Student: The target is dynein light chain, with this sequence: MASEKSDSKQEAQIKSADMSDEMQAEAIEVAQQAMEQFTIEKDIAQYIKKEFDSRKGATWHCIVGRNFGSFVTHETKHFIYFYLGHCAILLFKTQ

The starting antibody Fv is: VH: EVQLVESGGGLVQPGGSLRLSCAASGFTISFYSMHWVRQAPGKGLEWVASISSNGSKTYYADSVKGRFTISADTSKNTAYLQMNSLRAEDTAVYYCARRLAQFGFWYWGQGTLVTVSS VL: DIQMTQSPSSLSASVGDRVTITCRASQSISSYLAWYQQKPGKAPKLLIYSASRLKSGVPSRFSGSRSGTDFTLTISSLQPEDFATYYCQQNYSRPLTFGQGTKVEIK

Modelled complex:
């Protein structure tokens, strides 16, 4: 969705990615949809994880917060870490 | 493979109506915003209309507001552009396109020509 | 509305030349700018998104850059298949707007 004025507040800042361009775009769109519906970080993470499991097959993991460290092992080409609004979003797939 | 196929273009008189269709395959249309972009002969590209990924919001360029209506039918995986009160300046090739967030229009159909003339 | 001013409107170049096309936004659009290639009778094709990111499958001779509201598409060594019209487009706010295009022709 290309909302005229809300898009300027939802710019994604991709910090690290091992993921195709199209899948990165889809991750950002799903995260935008989640943040439109939910404010609690757990609910945002749950929505993103469930949507990616449904669209792309299990098993995805999603962490949403403001300030956290992470170190994970992920399936090749199935990892993205990005900021969207006030959230840091980690999304990755394991077998 | 992602494909977008427009249909419904043709010759119409000023004041007439046409409905364009954009049949999508290789993806689920409700997951992405869908757009219409037109190009008058020998001219540049002009964004015309969009429908949100969940179908709840529609947006229009000022030049077509009140005359054109964008819609989608998820069961047919198809977007539509209803064009009413057509004018000569609406003559263009009409493309449907899939937008991927702030990343732009990643997939385009081949377009359908609309000619508005007496 | 955000105007996208693209220059030049046309240029002639030889195979192997470096080609630079510029696009200026009338206000800040952050990095929400895309570049498209269009050949006669064909739909536009995305080359560059987010000002400088190359879409997968696009040859590495294409690059994009941003300085404030000025954006540049560069083709480092022009090939025969690159003779086309190029458009910039802002994805910052509606109405989504395109530059007027740059036709790249064989010299």
């Amino acid at each position: 969705m290309a909302s005229e004025k809300s898009d300027s507040k939802q710019e994604a800042q991709i910090k690290s990615a091992d993921m195709s361009d199209e899948m990165q775009a889809e991750a950002i769109e799903v995260a935008q949809q989640a943040m439109e519906q939910f404010t609690i970080e757990k609910d945002i993470a749950q929505y993103i994880k469930k949507e990616f499991d449904s669209r792309k097959g299990a098993t995805w993991h999603c962490i949403v917060g403001r300030n956290f460290g992470s170190f994970v092992t992920h399936e090749t080409k199935h990892f993205i870490y990005f900021y969207l609004g006030h959230c840091a979003i980690l999304l990755f797939k394991t077998q | 493979e992602v494909q977008l196929v427009e249909s419904g273009g043709g010759l119409v008189q000023p004041g007439g109506s046409l409905r364009l269709s954009c049949a999508a395959s290789g993806f689920t249309i409700s997951f992405y915003s869908m757009h219409w972009v037109r190009q008058a002969p020998g001219k540049g590209l002009e964004w015309v209309a969009s429908i949100s990924s969940n179908g709840s919001k529609t947006y229009y360029a000022d030049s077509v507001k009140g005359r054109f209506t964008i819609s989608a039918d998820t069961s047919k995986n198809t977007a539509y552009l209803q064009m009413n009160s057509l004018r000569a300046e609406d003559t263009a090739v009409y493309y449907c396109a899939r937008r991927l967030a702030q990343f732009g229009f990643w997939y385009w159909g081949q377009g359908t020509l609309v000619t508005v003339s007496s | 509305d955000i105007q996208m001013t693209q220059s030049p409107s046309s240029l002639s170049a030889s195979v192997g030349d470096r080609v630079t096309i510029t696009c200026r936004a009338s206000q800040s659009i952050s990095s929400y700018l895309a570049w498209y290639q269009q050949k006669p009778g064909k739909a536009p094709k995305l080359l560059i998104y987010s000002a400088s990111r190359l879409k997968s499958g696009v040859p590495s001779r294409f690059s994009g850059s941003r300085s404030g509201t000025d954006f540049t598409l560069t083709i480092s060594s022009l090939q025969p298949e690159d003779f086309a019209t190029y458009y910039c487009q802002q994805n910052y706010s509606r109405p989504l707007t395109f530059g007027q295009g740059t036709k790249v022709e064989i010299k």

Tutor: Nothing here is measured: all structures and outcomes come from a structure prediction model.

Student: Numbering each chain sequentially, what happens with HC S52L + LC R94K?

Tutor: The pair is predicted to be tolerated, with no real gain, so the starting design remains the incumbent. In CDR-H2, S52 has no stable contact and leucine only grazes target E36. In CDR-L3, R94 brushes target E4, while lysine makes no lasting contact. HC S33 gains a hydrogen bond to target E29, but both edited sites seem peripheral.

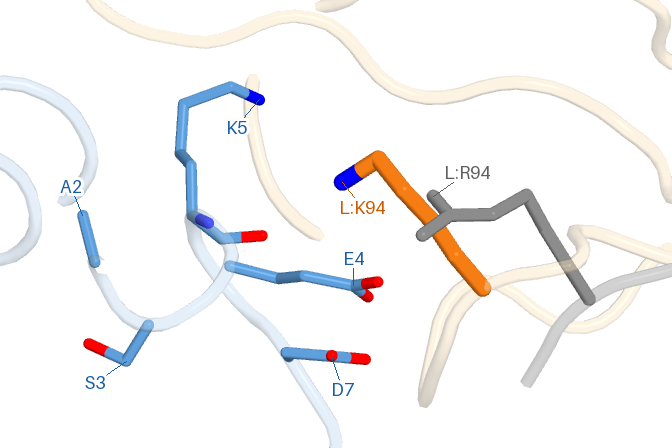
LC R94K near target E4, K5 and D7, with the old side chain gray, the new one orange and target residues blue. In every panel, a dashed line is a polar contact in that particular model; the text follows the consensus of the predictions, so the two can differ.

Student: What about HC F31E?

Tutor: Predicted binding is reduced. F31, in CDR-H1, lies against target R55, a helical residue. Glutamate might seem a natural partner for arginine, but this variant cannot be placed confidently, so there are no new contacts to interpret. Perhaps the site favors an uncharged neighbor for R55.

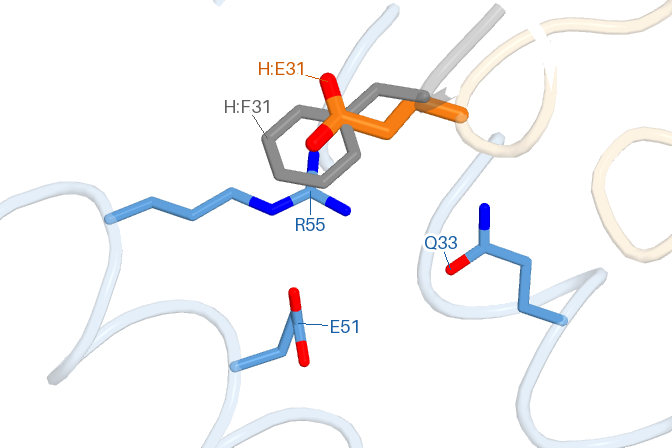
HC F31E with target Q33, E51 and R55.

Student: And HC F31Y + LC S31N?

Tutor: This is a better predicted binder and becomes the incumbent. HC Y31 still rests against target R55, and adds a backbone hydrogen bond to it and packing against S54. In CDR-L1, N31 packs against target E11, which serine only skimmed.

The pose shifts too. HC L100 moves from target E22 to E26 and HC Q102 gains a hydrogen bond to Q32, while HC S53 loses its bond to Q33 and LC Y32 its packing against E11. Neither edit can take the credit alone.

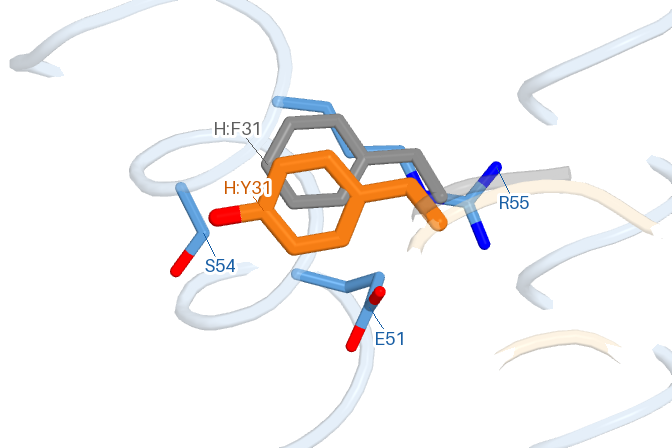
HC F31Y with target E51, S54 and R55, the old binder overlaid on the new pose.

Student: How does LC S93G fare?

Tutor: Predicted binding is essentially unchanged, and the incumbent stays. Neither serine nor glycine at this CDR-L3 position holds a contact with the target, so removing the side chain appears to cost little.

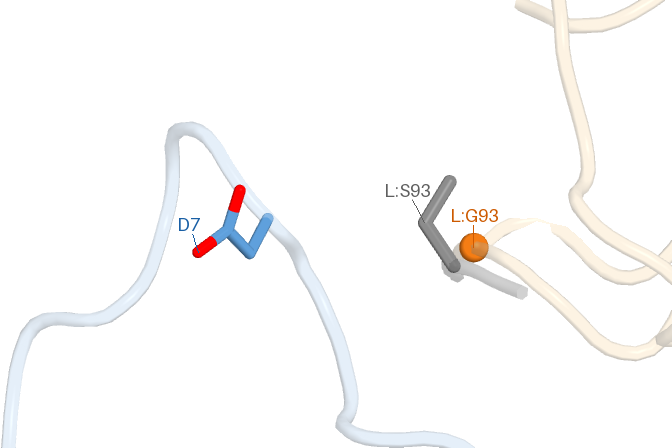
LC S93G with target D7.

Student: What does HC Y32E do?

Tutor: It is computed to be unfavorable. This CDR-H1 tyrosine both hydrogen-bonds to and packs against E26 on a target helix. Glutamate gives that up and sits near target E29, where like charges probably repel. In the shifted pose HC S53 bonds to target E29 and Q33, but HC Y31, L100 and A101 lose packing against S54, E26 and E29, respectively.

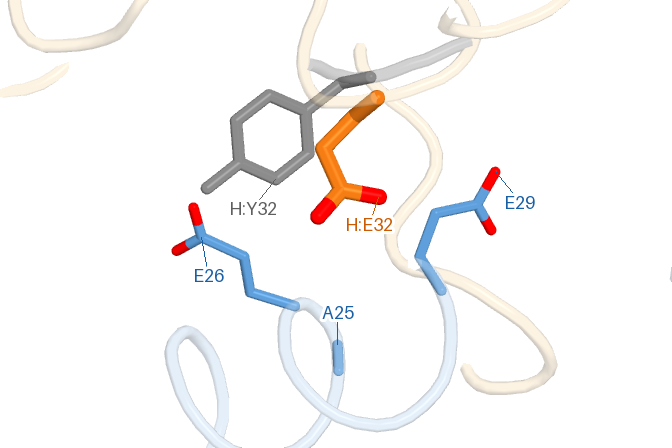
HC Y32E with target A25, E26 and E29, the old binder overlaid on the new pose.

Student: And HC Y32V?

Tutor: This variant is predicted to bind more weakly than the incumbent. Valine is short, has no hydroxyl, and only grazes target E29. The pose shifts, bringing HC A101 against target A25 and I28 but breaking the bond from HC Q102 to Q32. Since a neutral residue also suffers here, losing tyrosine's hold on E26 seems costly in itself.

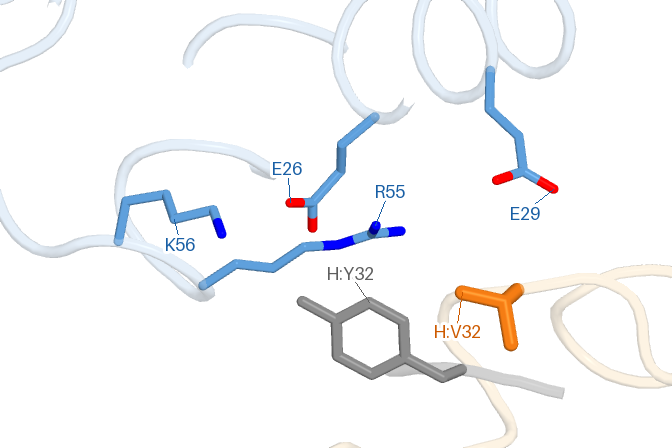
HC Y32V with target E26, E29, R55 and K56.

Student: What comes of LC Y92F?

Tutor: The edit is predicted to be tolerated, without displacing the incumbent. In CDR-L3, tyrosine leans on target D7, and phenylalanine leans on K5 instead. Both belong to the target's N-terminal loop, and the exchange suggests the hydroxyl matters little.

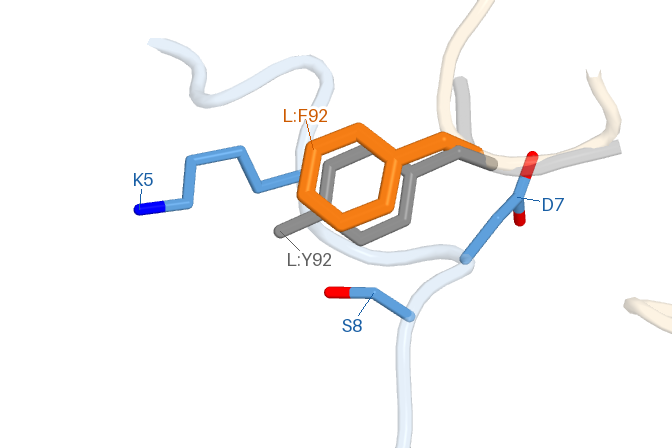
LC Y92F with target K5, D7 and S8.

Student: What about LC Y32E?

Tutor: Predicted binding stays about level, so the edit is not kept. This CDR-L1 tyrosine hydrogen-bonds to the backbone of target K9, whereas glutamate finds no stable partner, despite that lysine's opposite charge. HC A101 gains a backbone hydrogen bond to target E29. Either that compensates or the tyrosine's bond is worth little.

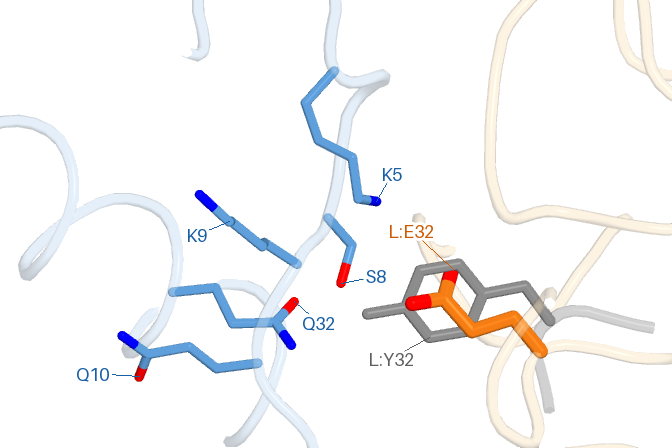
LC Y32E with target K5, S8, K9, Q10 and Q32.

Student: How about HC Y31D + LC R53M?

Tutor: The pair is predicted to be severely damaging. It removes the tyrosine that meets target S54 and R55, along with a CDR-L2 arginine that lightly touches A12 and I14. No reliable pose emerges, and the blame cannot be divided. Still, it echoes HC F31E, hinting that an acid suits that position poorly.

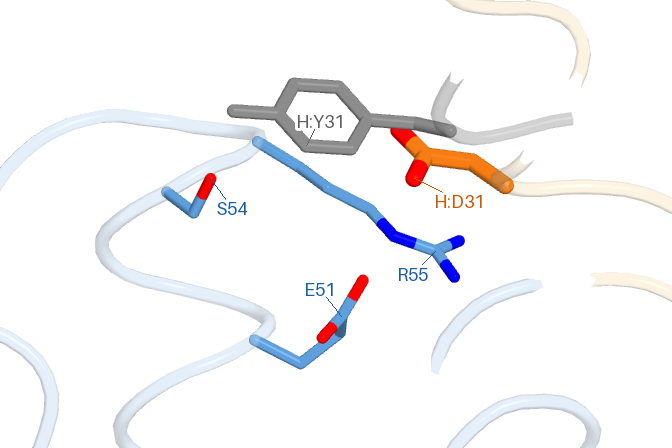
HC Y31D with target E51, S54 and R55.

Student: And HC Y31K + HC Y107G?

Tutor: That makes a poorer predicted binder. K31 still lies against target R55 but lacks the backbone hydrogen bond and the S54 contact. In CDR-H3, glycine removes Y107's hydrogen bond and packing with target E22. The pose shifts, and HC Q102 loses its bond to Q32. Either edit could be responsible.

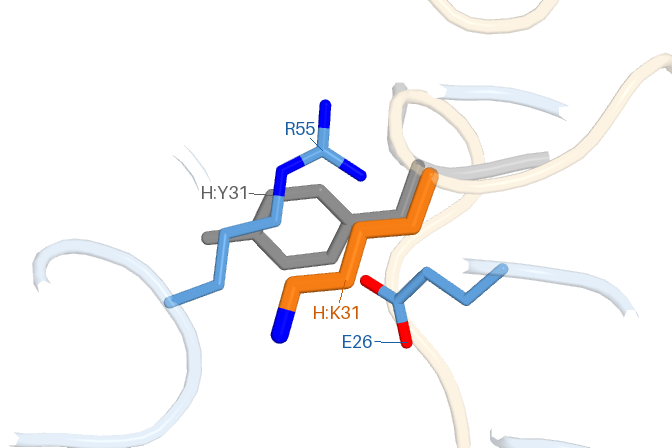
HC Y31K with target E26 and R55, the old binder overlaid on the new pose.

Student: What happens with HC Y32R?

Tutor: Predicted binding is reduced. Arginine forms salt bridges with target E22, E26 and E29 and still packs against E26, but it also approaches the positive R55 and K56. As the pose shifts, HC Y31 leaves target S54, L100 leaves E26 and Q102 leaves Q32. Acidic, small hydrophobic and basic replacements all fall short, so I infer that this site of mixed charge suits a neutral ring with a hydrogen-bond donor.

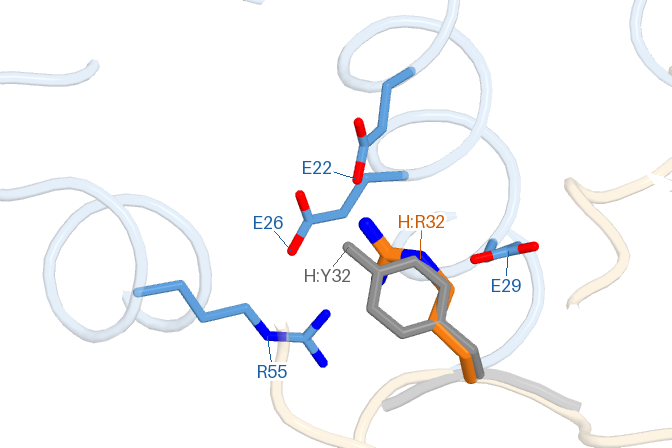
HC Y32R with target E22, E26, E29 and R55, the old binder overlaid on the new pose.

Student: What about LC K55N?

Tutor: It is computed to be strongly unfavorable. This CDR-L2 lysine only brushes target D21, and asparagine has no lasting contact. The pose shifts: LC S56 loses its backbone hydrogen bond to D21 and HC Y31 its packing against S54, though LC Y49 settles against D21 and HC A101 bonds to E29. Positive charge near D21 may help orient the binder, but the contacts don't explain so large a loss.

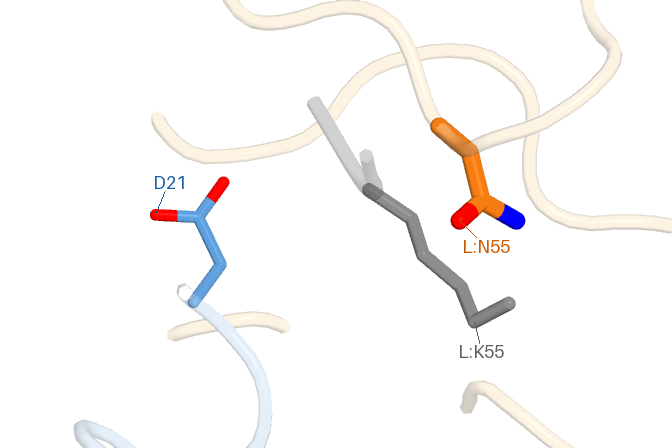
LC K55N with target D21.

Student: And LC Y32F?

Tutor: This variant is predicted to bind more tightly, and it becomes the incumbent. Without the hydroxyl, the ring trades its hydrogen bond to the backbone of target K9 for packing against that residue. HC A101 gains its backbone bond to target E29, but it does so with LC Y32E too, for no benefit. The ring's fit against the loop is therefore the likelier explanation.

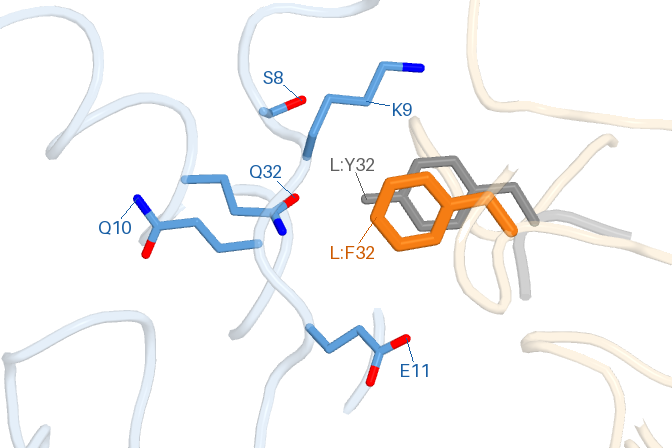
LC Y32F with target S8, K9, Q10, E11 and Q32.

Student: How does LC N31Y + LC Y92Q do?

Tutor: Together they are predicted to be damaging. Q92 gains packing and a backbone hydrogen bond with target S6, which tyrosine only skimmed. Y31 keeps the packing against target E11 but loses asparagine's backbone hydrogen bond to it. LC S30 also loses its bond to E11, while HC A101 loses its bond to E29 and HC L100 its packing against E26. Those losses plausibly outweigh the gain, though neither edit is isolated.

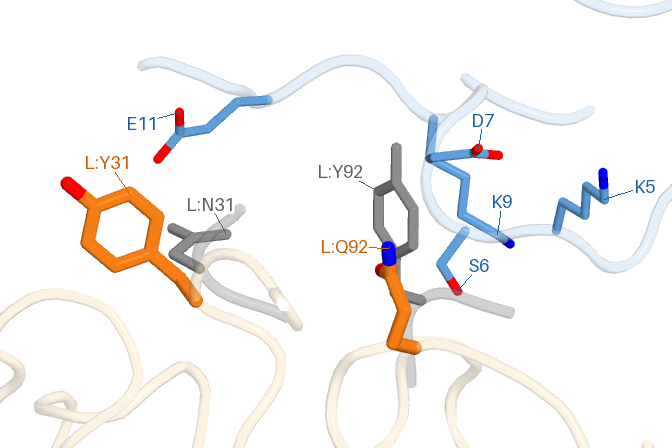
LC N31Y + LC Y92Q with target K5, S6, D7, K9 and E11.

Student: What about HC S53H + HC L100Y?

Tutor: Predicted binding is greatly improved, making this the incumbent. In CDR-H2, histidine packs against target Q33, which serine hardly reached. In CDR-H3, leucine rested on target E26, whereas tyrosine spreads across E22, A25 and E26 and hydrogen-bonds to E22. A ring can cover alanine and the glutamates' carbon stems while its hydroxyl meets a carboxylate. That looks a good match for this helix, but the gain belongs to the pair.

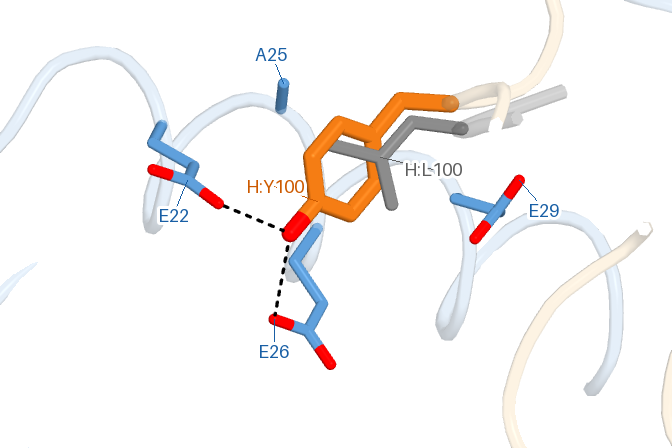
HC L100Y with target E22, A25, E26 and E29.

Student: And HC Y31N?

Tutor: It is predicted to be tolerated, with no clear advantage, so the incumbent stays. Asparagine loses tyrosine's hydrogen bond to target S54 but keeps the packing and backbone bond with R55, and HC Y59 picks up target E4. A ring thus seems dispensable here if a neutral residue preserves the R55 contacts.

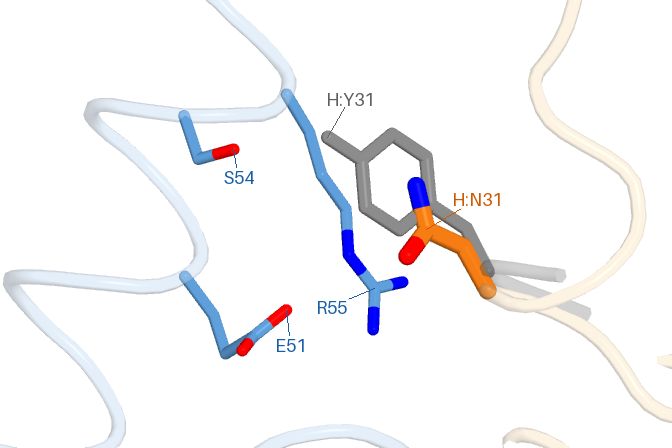
HC Y31N with target E51, S54 and R55.

Student: Which design is best overall?

Tutor: The one carrying HC F31Y + HC S53H + HC L100Y + LC S31N + LC Y32F. It is a far better predicted binder than the start, with a confidently modelled interface. Its sequence is: VH: EVQLVESGGGLVQPGGSLRLSCAASGFTISYYSMHWVRQAPGKGLEWVASISHNGSKTYYADSVKGRFTISADTSKNTAYLQMNSLRAEDTAVYYCARRYAQFGFWYWGQGTLVTVSS VL: DIQMTQSPSSLSASVGDRVTITCRASQSISNFLAWYQQKPGKAPKLLIYSASRLKSGVPSRFSGSRSGTDFTLTISSLQPEDFATYYCQQNYSRPLTFGQGTKVEIK

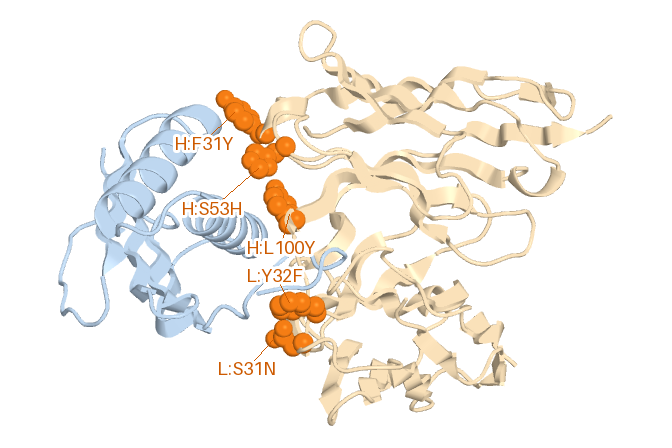
The whole final complex, with the target pale blue, the binder pale orange and side chains that differ from the start as orange spheres.

Student: What does this target want from a binder?

Tutor: The predictions favor covering the acidic helix from target D21 to Q33 with aromatic rings and hydrogen-bond donors. HC Y32 holds E26, while HC Y100 and Y107 bond to E22 and HC R98 forms a salt bridge with it. HC F103 and W106 pack around A25, and HC Q102 and H53 meet Q32 and Q33.

Beside target R55, they favor a neutral residue at HC 31, such as tyrosine or asparagine. Along the target loop from K9 to E11, they favor phenylalanine at LC 32, with small polar residues at LC 30 and 31 in the best design. LC 92 and 93 accept at least modest change.

They argue against charge at HC 31, against replacing HC Y32, and against giving up LC K55 near target D21, however slight its contact looks. An opposite charge nearby is not enough to justify an edit, since even new salt bridges can come with weaker predicted binding.